# Mutating a minibinder against an Aha1-like domain from Cryobacterium

Let's begin with a tyrosine. It sits on a helix of our target, the Activator of Hsp90 ATPase homologue 1/2-like C-terminal domain-containing protein from Cryobacterium, with an isoleucine about a turn away and polar side chains close by. Our starting design, a helical minibinder of 64 residues, was modelled lying against it. Every structure and binding effect I describe was predicted by computation, and none was measured.

Here is the target: MDVNSNLSPQRGRALGARSARSYTHGMERRQFSIEVAAPAAVVWSTMFDESTYRQWTSVFTPDSYFEGTWQPGTEIRFLGSSPEGAGSGMTGVFGVITDHRPYEFVAIEYQGQIVNDADDISSPEAQQLIGARESYTFVQNDGSTTVTIDVDTADNYDQILSELWPKGLAKLKELAEAAVARRQPDQP

And here is the starting binder: MSEKVKQHFRSAKWAAYFLSAEGAELFVRHLRRLAKEQGLEKNPEAVEAIDFLARVAERARRRQ

Predicted starting complex, target first:
């Protein structure tokens, strides 16, 4: 998953079900999509394999990676090392996989952030993130796949993410289409 | 300044932990625009957040 998506939490949901959550008027569900000339299995593996994951997500975060198995009900962590002066530990966000259907769909609900190796579920920044949802949908038609990202975005990140998501998806497209070309020449 | 506006500037420190150079540069431009729109160009919190993130963006760019 994309670390910048992990930085796009919704503020505010119905309070009381998990922990205090803040949700503002400007928290919106945003959608981004791109058509990729590759089968869904290729696009999926390009998105989630460690090497190509780092490449397309570098638009958002250098050296990004994830820890987790993607199985529903399990935790996933999206991590990166801080640049100079931010501390020596890992930083990132964590959540729970709410759905995982290989080559078709994956969904995450965020539960907190990680600052300098420590989980944070109580700061205003962490509270803004709790309950934010992110999902990726893959729909294949013939030899092409439409990838759709649905993400809850907070006001303070909305413009930045609206500029970066298309660039990240363009890089994903480039990588997946190159992978198809290496396997076999396209048929007329 | 409203709490919603304050959150934008407070986010600068968190953004510095994660964003690429390009992302940080976009956020600096966003914060400068917001400060101008809200009359906060000399507000200490806004100035500090913008200056901090701008330095982070510059360092990140040099590493790329």
């Amino acid at each position: 998953m994309d670390v910048n998506s992990n930085l796009s939490p919704q503020r505010g949901r119905a309070l009381g079900a998990r922990s205090a959550r803040s949700y503002t008027h400007g928290m919106e569900r945003r959608q981004f999509s791109i058509e990729v000339a590759a089968p869904a299995a290729v696009v999926w593996s390009t998105m989630f394999d460690e090497s190509t994951y780092r490449q397309w997500t570098s638009v958002f975060t250098p050296d990004s990676y994830f820890e987790g198995t993607w199985q529903p009900g399990t935790e996933i962590r999206f991590l990166g090392s801080s640049p100079e002066g931010a501390g020596s530990g890992m930083t990132g966000v964590f959540g729970v996989i709410t759905d995982h259907r290989p080559y078709e769909f994956v969904a995450i609900e965020y539960q907190g952030q990680i600052v300098n190796d420590a989980d944070d579920i109580s700061s205003p920044e962490a509270q803004q993130l709790i309950g934010a949802r992110e999902s990726y949908t893959f729909v294949q038609n013939d030899g092409s796949t439409t990838v759709t990202i649905d993400v809850d975005t907070a006001d303070n990140y909305d413009q930045i993410l609206s500029e970066l998501w298309p660039k990240g998806l363009a890089k994903l497209k480039e990588l997946a289409e190159a992978a198809v070309a290496r396997r076999q020449p396209d048929q007329p | 300044m409203s709490e919603k506006v304050k959150q934008h500037f407070r986010s600068a420190k968190w953004a510095a932990y994660f964003l690429s150079a390009e992302g940080a540069e976009l956020f600096v431009r966003h914060l400068r625009r917001l400060a101008k729109e809200q009359g906060l160009e000399k507000n200490p919190e806004a100035v500090e957040a913008i200056d901090f993130l701008a330095r982070v963006a510059e360092r990140a760019r040099r590493r790329q």

That tyrosine was target Y157. From the binder's first helix, H8 and S11 met target N156, while W14, Y17 and F18 reached the strands carrying target T91, Q113 and V115. Binder S20, in the following loop, hydrogen-bonded to the target backbone at V59 and F60. The second helix lay along the target from Y157 to K167, and the third touched the target loop at E84.

A script chose the mutations, and each candidate was made from the running best and compared with it.

## K4D+A15V

With K4D+A15V made, predicted binding was far poorer, and we kept the starting design. Both positions were on the binder's first helix, where K4 had grazed target D155 and A15 had grazed Y157. The candidate could not be placed reliably on the target. An aspartate might have repelled D155, or a branched valine might have strained the helix, but the pair didn't let us separate those ideas.

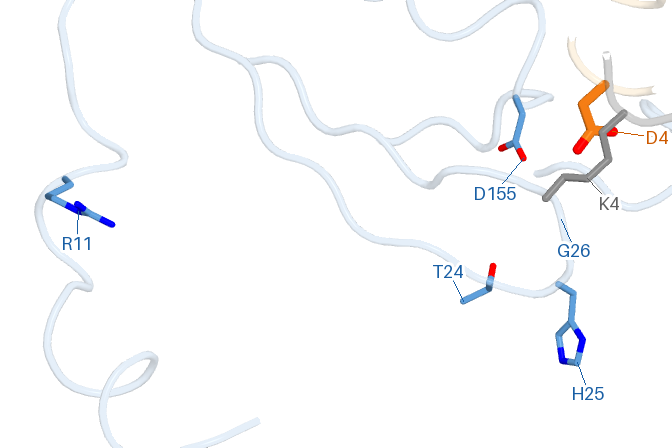
K4D near target D155, with the old side chain in gray, the new one in orange and target residues in blue. In every panel, a dashed line is a polar contact in that particular model; some don't hold up in repeat predictions, and the text doesn't count them.

## L26I

With L26I, the binder ranked higher in predicted binding and became the running best. On the second helix, L26 had rested against target I160, E163 and L164. Isoleucine kept those neighbors and added Q159. Elsewhere, binder W14 reached target E125 and L19 reached I160, while F27 left Y157 and H30 left I160. Isoleucine is just as greasy but branches nearer the backbone, so I suspect a change of shape resettled the interface.

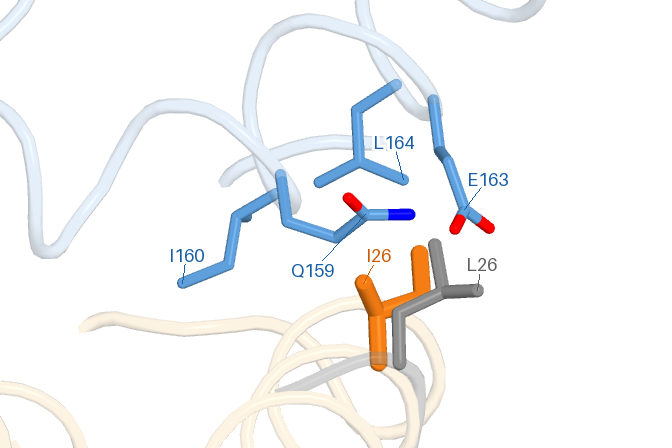
L26I beside target Q159, I160, E163 and L164.

## Y17N+F18T

The Y17N+F18T variant's predicted binding paralleled that of the running best, so it wasn't carried forward. At the end of the first helix, Y17 had leaned on target T91 and made backbone hydrogen bonds with S82 and T91. Asparagine kept only the S82 bond, and threonine preserved F18's backbone bond to target T61. Binder W14 meanwhile traded target V115 and E125 for Y157 and I160. Notice that both rings went at no apparent net cost, perhaps because backbone bonds did much of the work here.

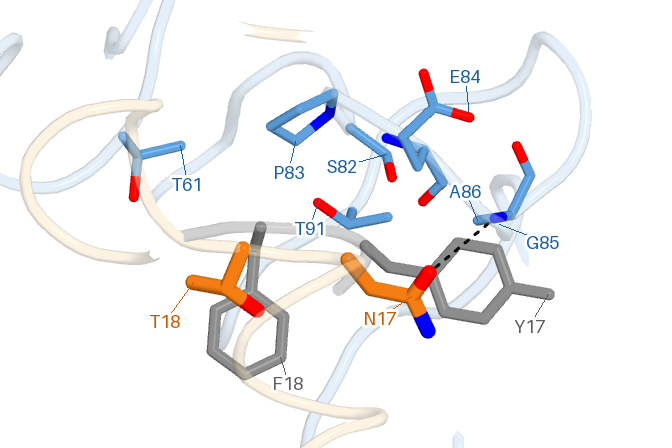
Y17N+F18T with target T61, S82 and T91.

## H30Q+A60V

Following H30Q+A60V, the complex showed impaired binding in the prediction, and the running best stood. On the second helix, glutamine kept H30's contact with target Q159 and added a hydrogen bond to the backbone of N156. Binder R33 also gained a bond to Q159. On the third helix, valine touched target P83 just as alanine had. These contacts didn't explain the decline, and they remind us that an extra hydrogen bond needn't pay when water could make it too.

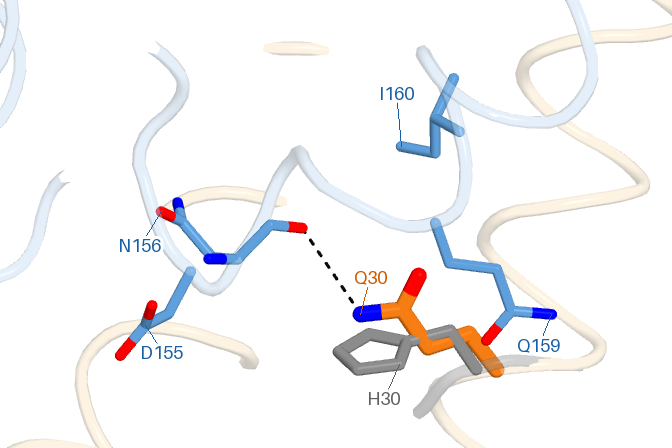
H30Q near target N156, Q159 and I160.

## Y17R+F18N

The Y17R+F18N variant was built from the running best and was predicted to be the stronger binder, so it took over. Arginine gave up Y17's contacts with target T91 but kept the backbone bond to S82, lay against V115 and formed a salt bridge with E125. That is a natural job for a long carbon chain with a positive tip. N18 kept the backbone bond to T61 and added a hydrogen bond to T91, while binder W14 shifted from V115 to Y157. Either mutation, or both, could have supplied the gain.

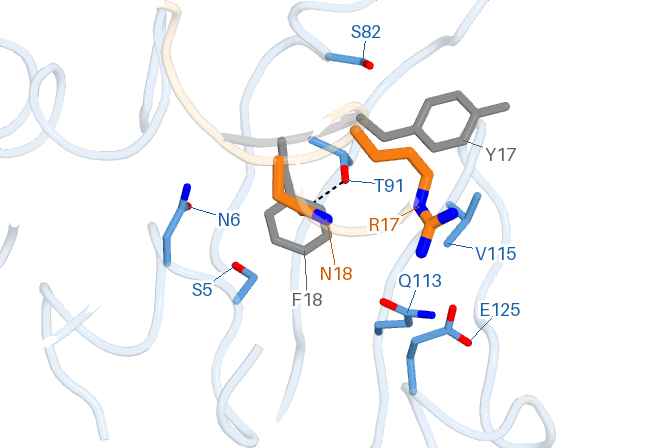
Y17R+F18N with target S82, T91, V115 and E125.

## N18L

Once N18L was made, the binder was expected to grip more loosely, and we kept asparagine. The backbone bond to target T61 survived, but the hydrogen bond to T91 gave way to simple packing. Contacts gained by binder S11, W14 and E22 didn't compensate. Leucine is about asparagine's size but has no polar group, so the comparison suggested that T91 was better served by a hydrogen-bonding partner.

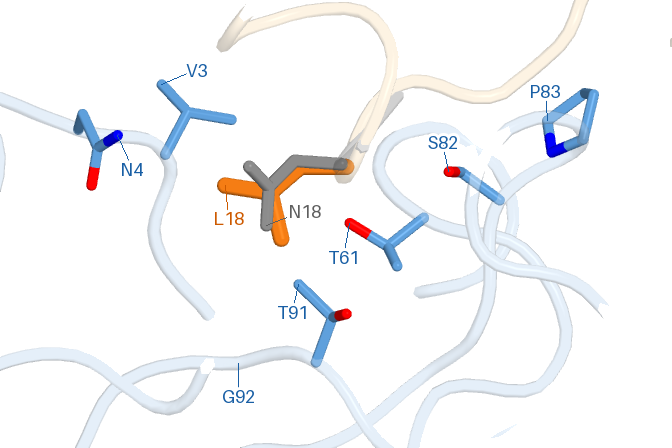
N18L among target T61, P83 and T91.

## W14S+E22Q

When W14S+E22Q was made, predicted binding was far poorer, and the candidate was dropped. Binder W14 had lain against target Y157, and E22, on the second helix, had formed a salt bridge with K167. The binder now adopted a different pose, in which S14 had no lasting partner and Q22 only brushed target T52. Losing a large ring and a charge pair together plausibly unseated it, though I couldn't divide the blame.

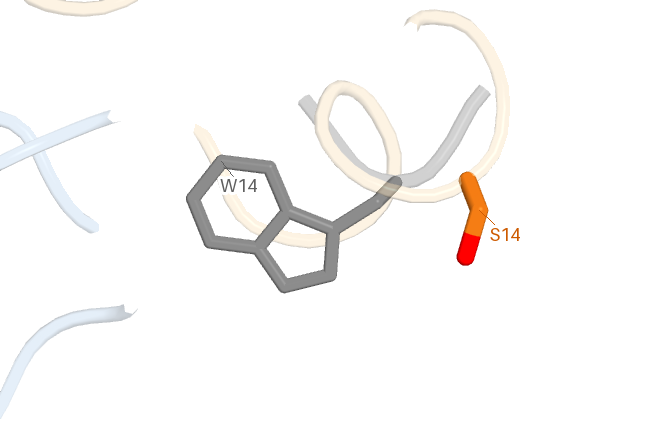
W14S, with the old binder laid onto the new pose and no target residue near enough to draw.

## L19K

With L19K, the binder fell far below the running best in predicted binding, and leucine stayed. L19, in the loop between the first two helices, had nestled against target I160. With lysine, no dependable arrangement of the complex emerged. The likely trouble was a charge placed against a hydrophobic surface, where it would have to shed water for little return.

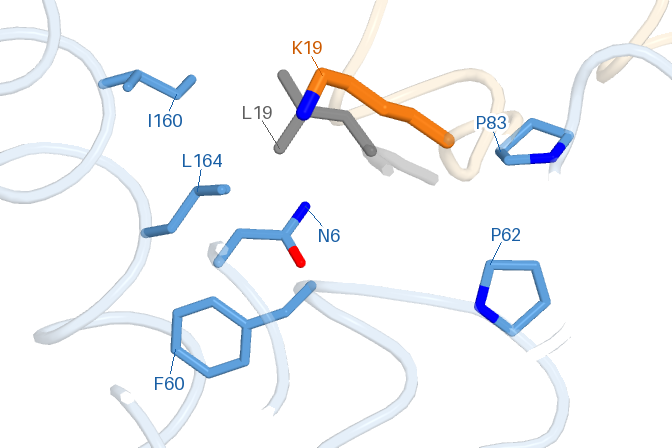
L19K laid onto the earlier design's pose, near target F60, I160 and L164.

## Q7R+I26L

The Q7R+I26L variant's predicted binding outperformed the running best, and both mutations were carried forward. On the first helix, arginine kept Q7's contact with target N156 and added a salt bridge to D155, while binder H8 lost its hold on that aspartate. Position 26 returned to leucine and touched target I160 and E163, as isoleucine had in this background. The new charge pair is the tempting explanation, but Q7R was never tried alone. Isoleucine's earlier advantage may have depended on its surroundings.

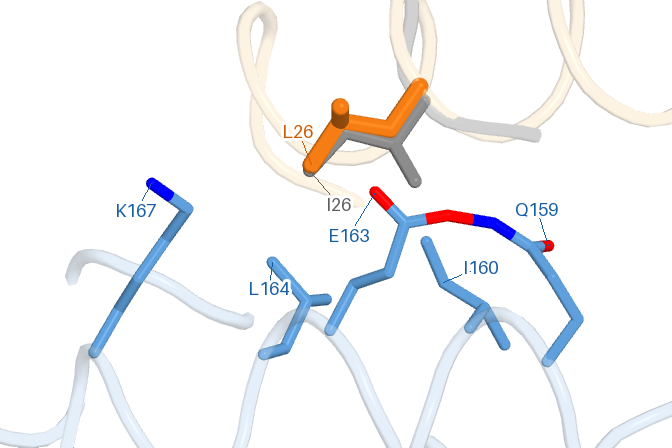
I26L beside target I160, E163 and L164.

## H8N+N18Y

Following H8N+N18Y, the complex showed severely impaired predicted binding, and we set it aside. Binder H8 had rested on target N156, and N18 had bonded to T61 and T91. The candidate's position on the target was too uncertain to read contacts from. Tyrosine might have crowded T91, but phenylalanine had fitted here in earlier designs, so bulk alone was an incomplete explanation. The loss of histidine could have mattered as well.

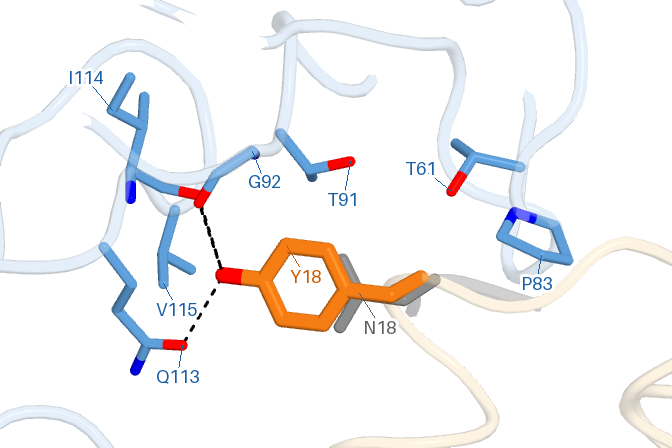
N18Y near target T61, T91 and Q113.

## W14V+L19W

The W14V+L19W variant, built from the running best, was predicted to be much the weaker binder and went no further. By now binder W14 lay against target L7, E125, Y157 and I160, and L19 shared L7 and I160 with it. The candidate found no convincing placement. Both replacements were hydrophobic, so I would infer that shape mattered: valine may have left a gap, and tryptophan may have overfilled the loop position.

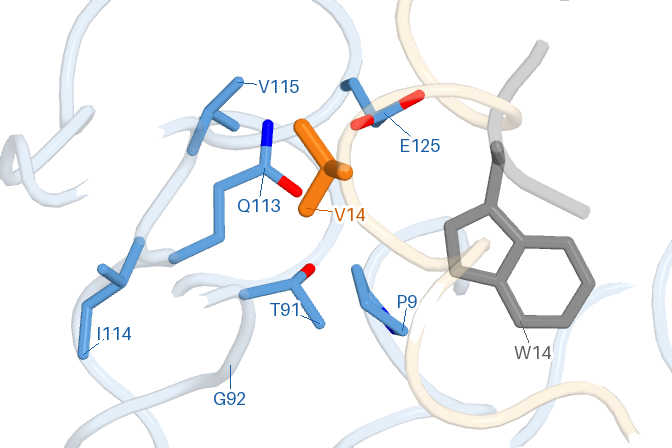
W14V laid onto the earlier design's pose, near target Q113, V115 and E125.

## S20T

Once S20T was made, the binder was expected to grip about as tightly as before, and serine remained. This loop residue had hydrogen-bonded to the backbone of target V59 and, through its own backbone, to F60. Threonine instead leaned on T61 and P62. Its extra methyl group may have bought enough packing to offset the lost bonds.

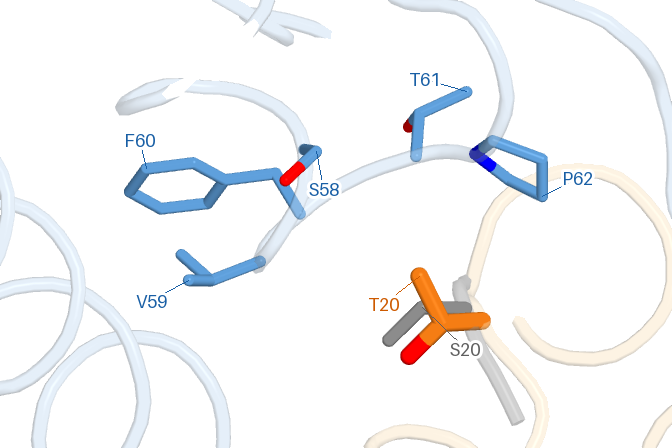
S20T along the target from S58 to P62.

## R17Y

With R17Y made, predicted binding was far poorer, so arginine stayed. Tyrosine kept the backbone bond to target S82 but lay against E84 and A86, giving up V115 and the E125 salt bridge. Binder W14 also lost E125 and I160, and L19 lost I160. Here we had a single mutation, and it showed that the original residue was much less favored than arginine in this background. Arginine may have helped seat its hydrophobic neighbors as well as pairing with E125.

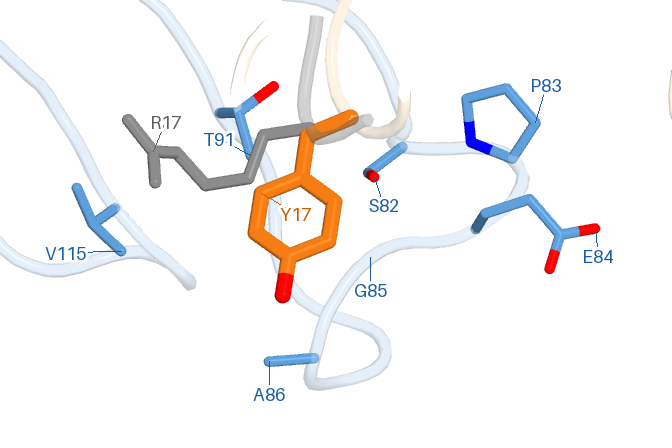
R17Y with target S82, E84, A86 and V115.

## R17E+R29K

With R17E+R29K, the binder ranked far below the running best in predicted binding and was discarded. Glutamate kept only the backbone bond to target S82, and binder W14 lost E125. New contacts from binder V56 and R59 to target E84 didn't rescue it. Position 29, on the second helix, had no persistent target partner as either arginine or lysine. Suspicion therefore fell on the negative charge brought near E125, though that mutation wasn't isolated.

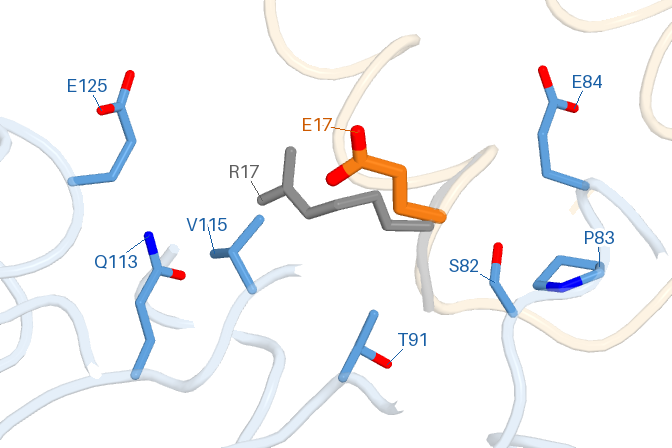
R17E with target S82, V115 and E125.

## W14F+F52Y

The W14F+F52Y variant's predicted binding fell far short of the running best, which we retained. W14 had spanned target L7, E125, Y157 and I160, whereas F52, on the third helix, had only skimmed E84. No trustworthy complex was obtained. Phenylalanine may have been too small to cover tryptophan's patch, although the added hydroxyl at position 52 could also have disturbed the binder.

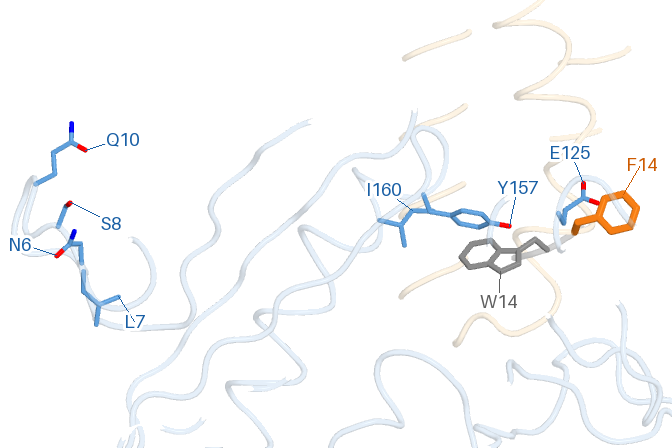
W14F near target L7, E125, Y157 and I160.

## W14Y

Following W14Y, the complex showed greatly impaired predicted binding, and tryptophan stayed. The packing against target L7, E125, Y157 and I160 gave way to a model with no settled placement. No second mutation clouded this result. An aromatic ring was apparently not enough, and the site seemed to need tryptophan's broad, fused rings.

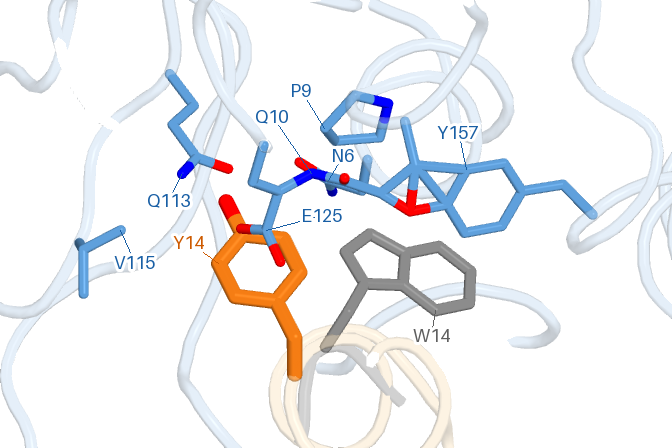
W14Y laid onto the earlier design's pose, near target V115, E125 and Y157.

## What this target wants from a binder

The overall best came from Q7R+I26L and differed from the start by Q7R+Y17R+F18N. It was predicted to bind far better than the starting design, with a confidently modelled interface.

Here is its sequence: MSEKVKRHFRSAKWAARNLSAEGAELFVRHLRRLAKEQGLEKNPEAVEAIDFLARVAERARRRQ

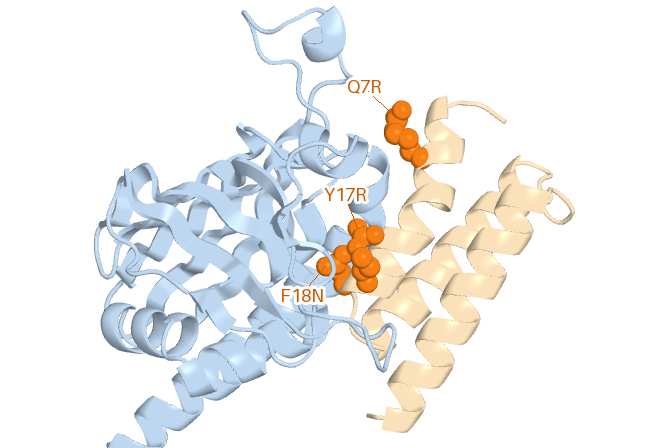
The whole final complex, with the target in pale blue, the binder in pale orange and side chains that differ from the start as orange spheres.

So what should you take home? The predictions favored a hydrophobic center, with binder W14 against target L7, Y157 and I160, and binder L19 beside it. Leucine or isoleucine at binder position 26 extended the cover over I160.

Around that center, they favored matched polar partners: binder R17 for target E125, and N18 for T91. The best design also paired binder R7 with target D155 and E22 with K167, though neither was tested alone. Backbone bonds from positions 17 and 18 persisted through several side-chain changes, and position 20 accepted serine or threonine.

The predictions argued against replacing W14, even with another aromatic, and against lysine at 19, leucine at 18 or giving up arginine at 17. With less certainty, because they came in pairs with other mutations, they also discouraged tryptophan at 19, tyrosine at 18 and acidic side chains facing target D155 or E125.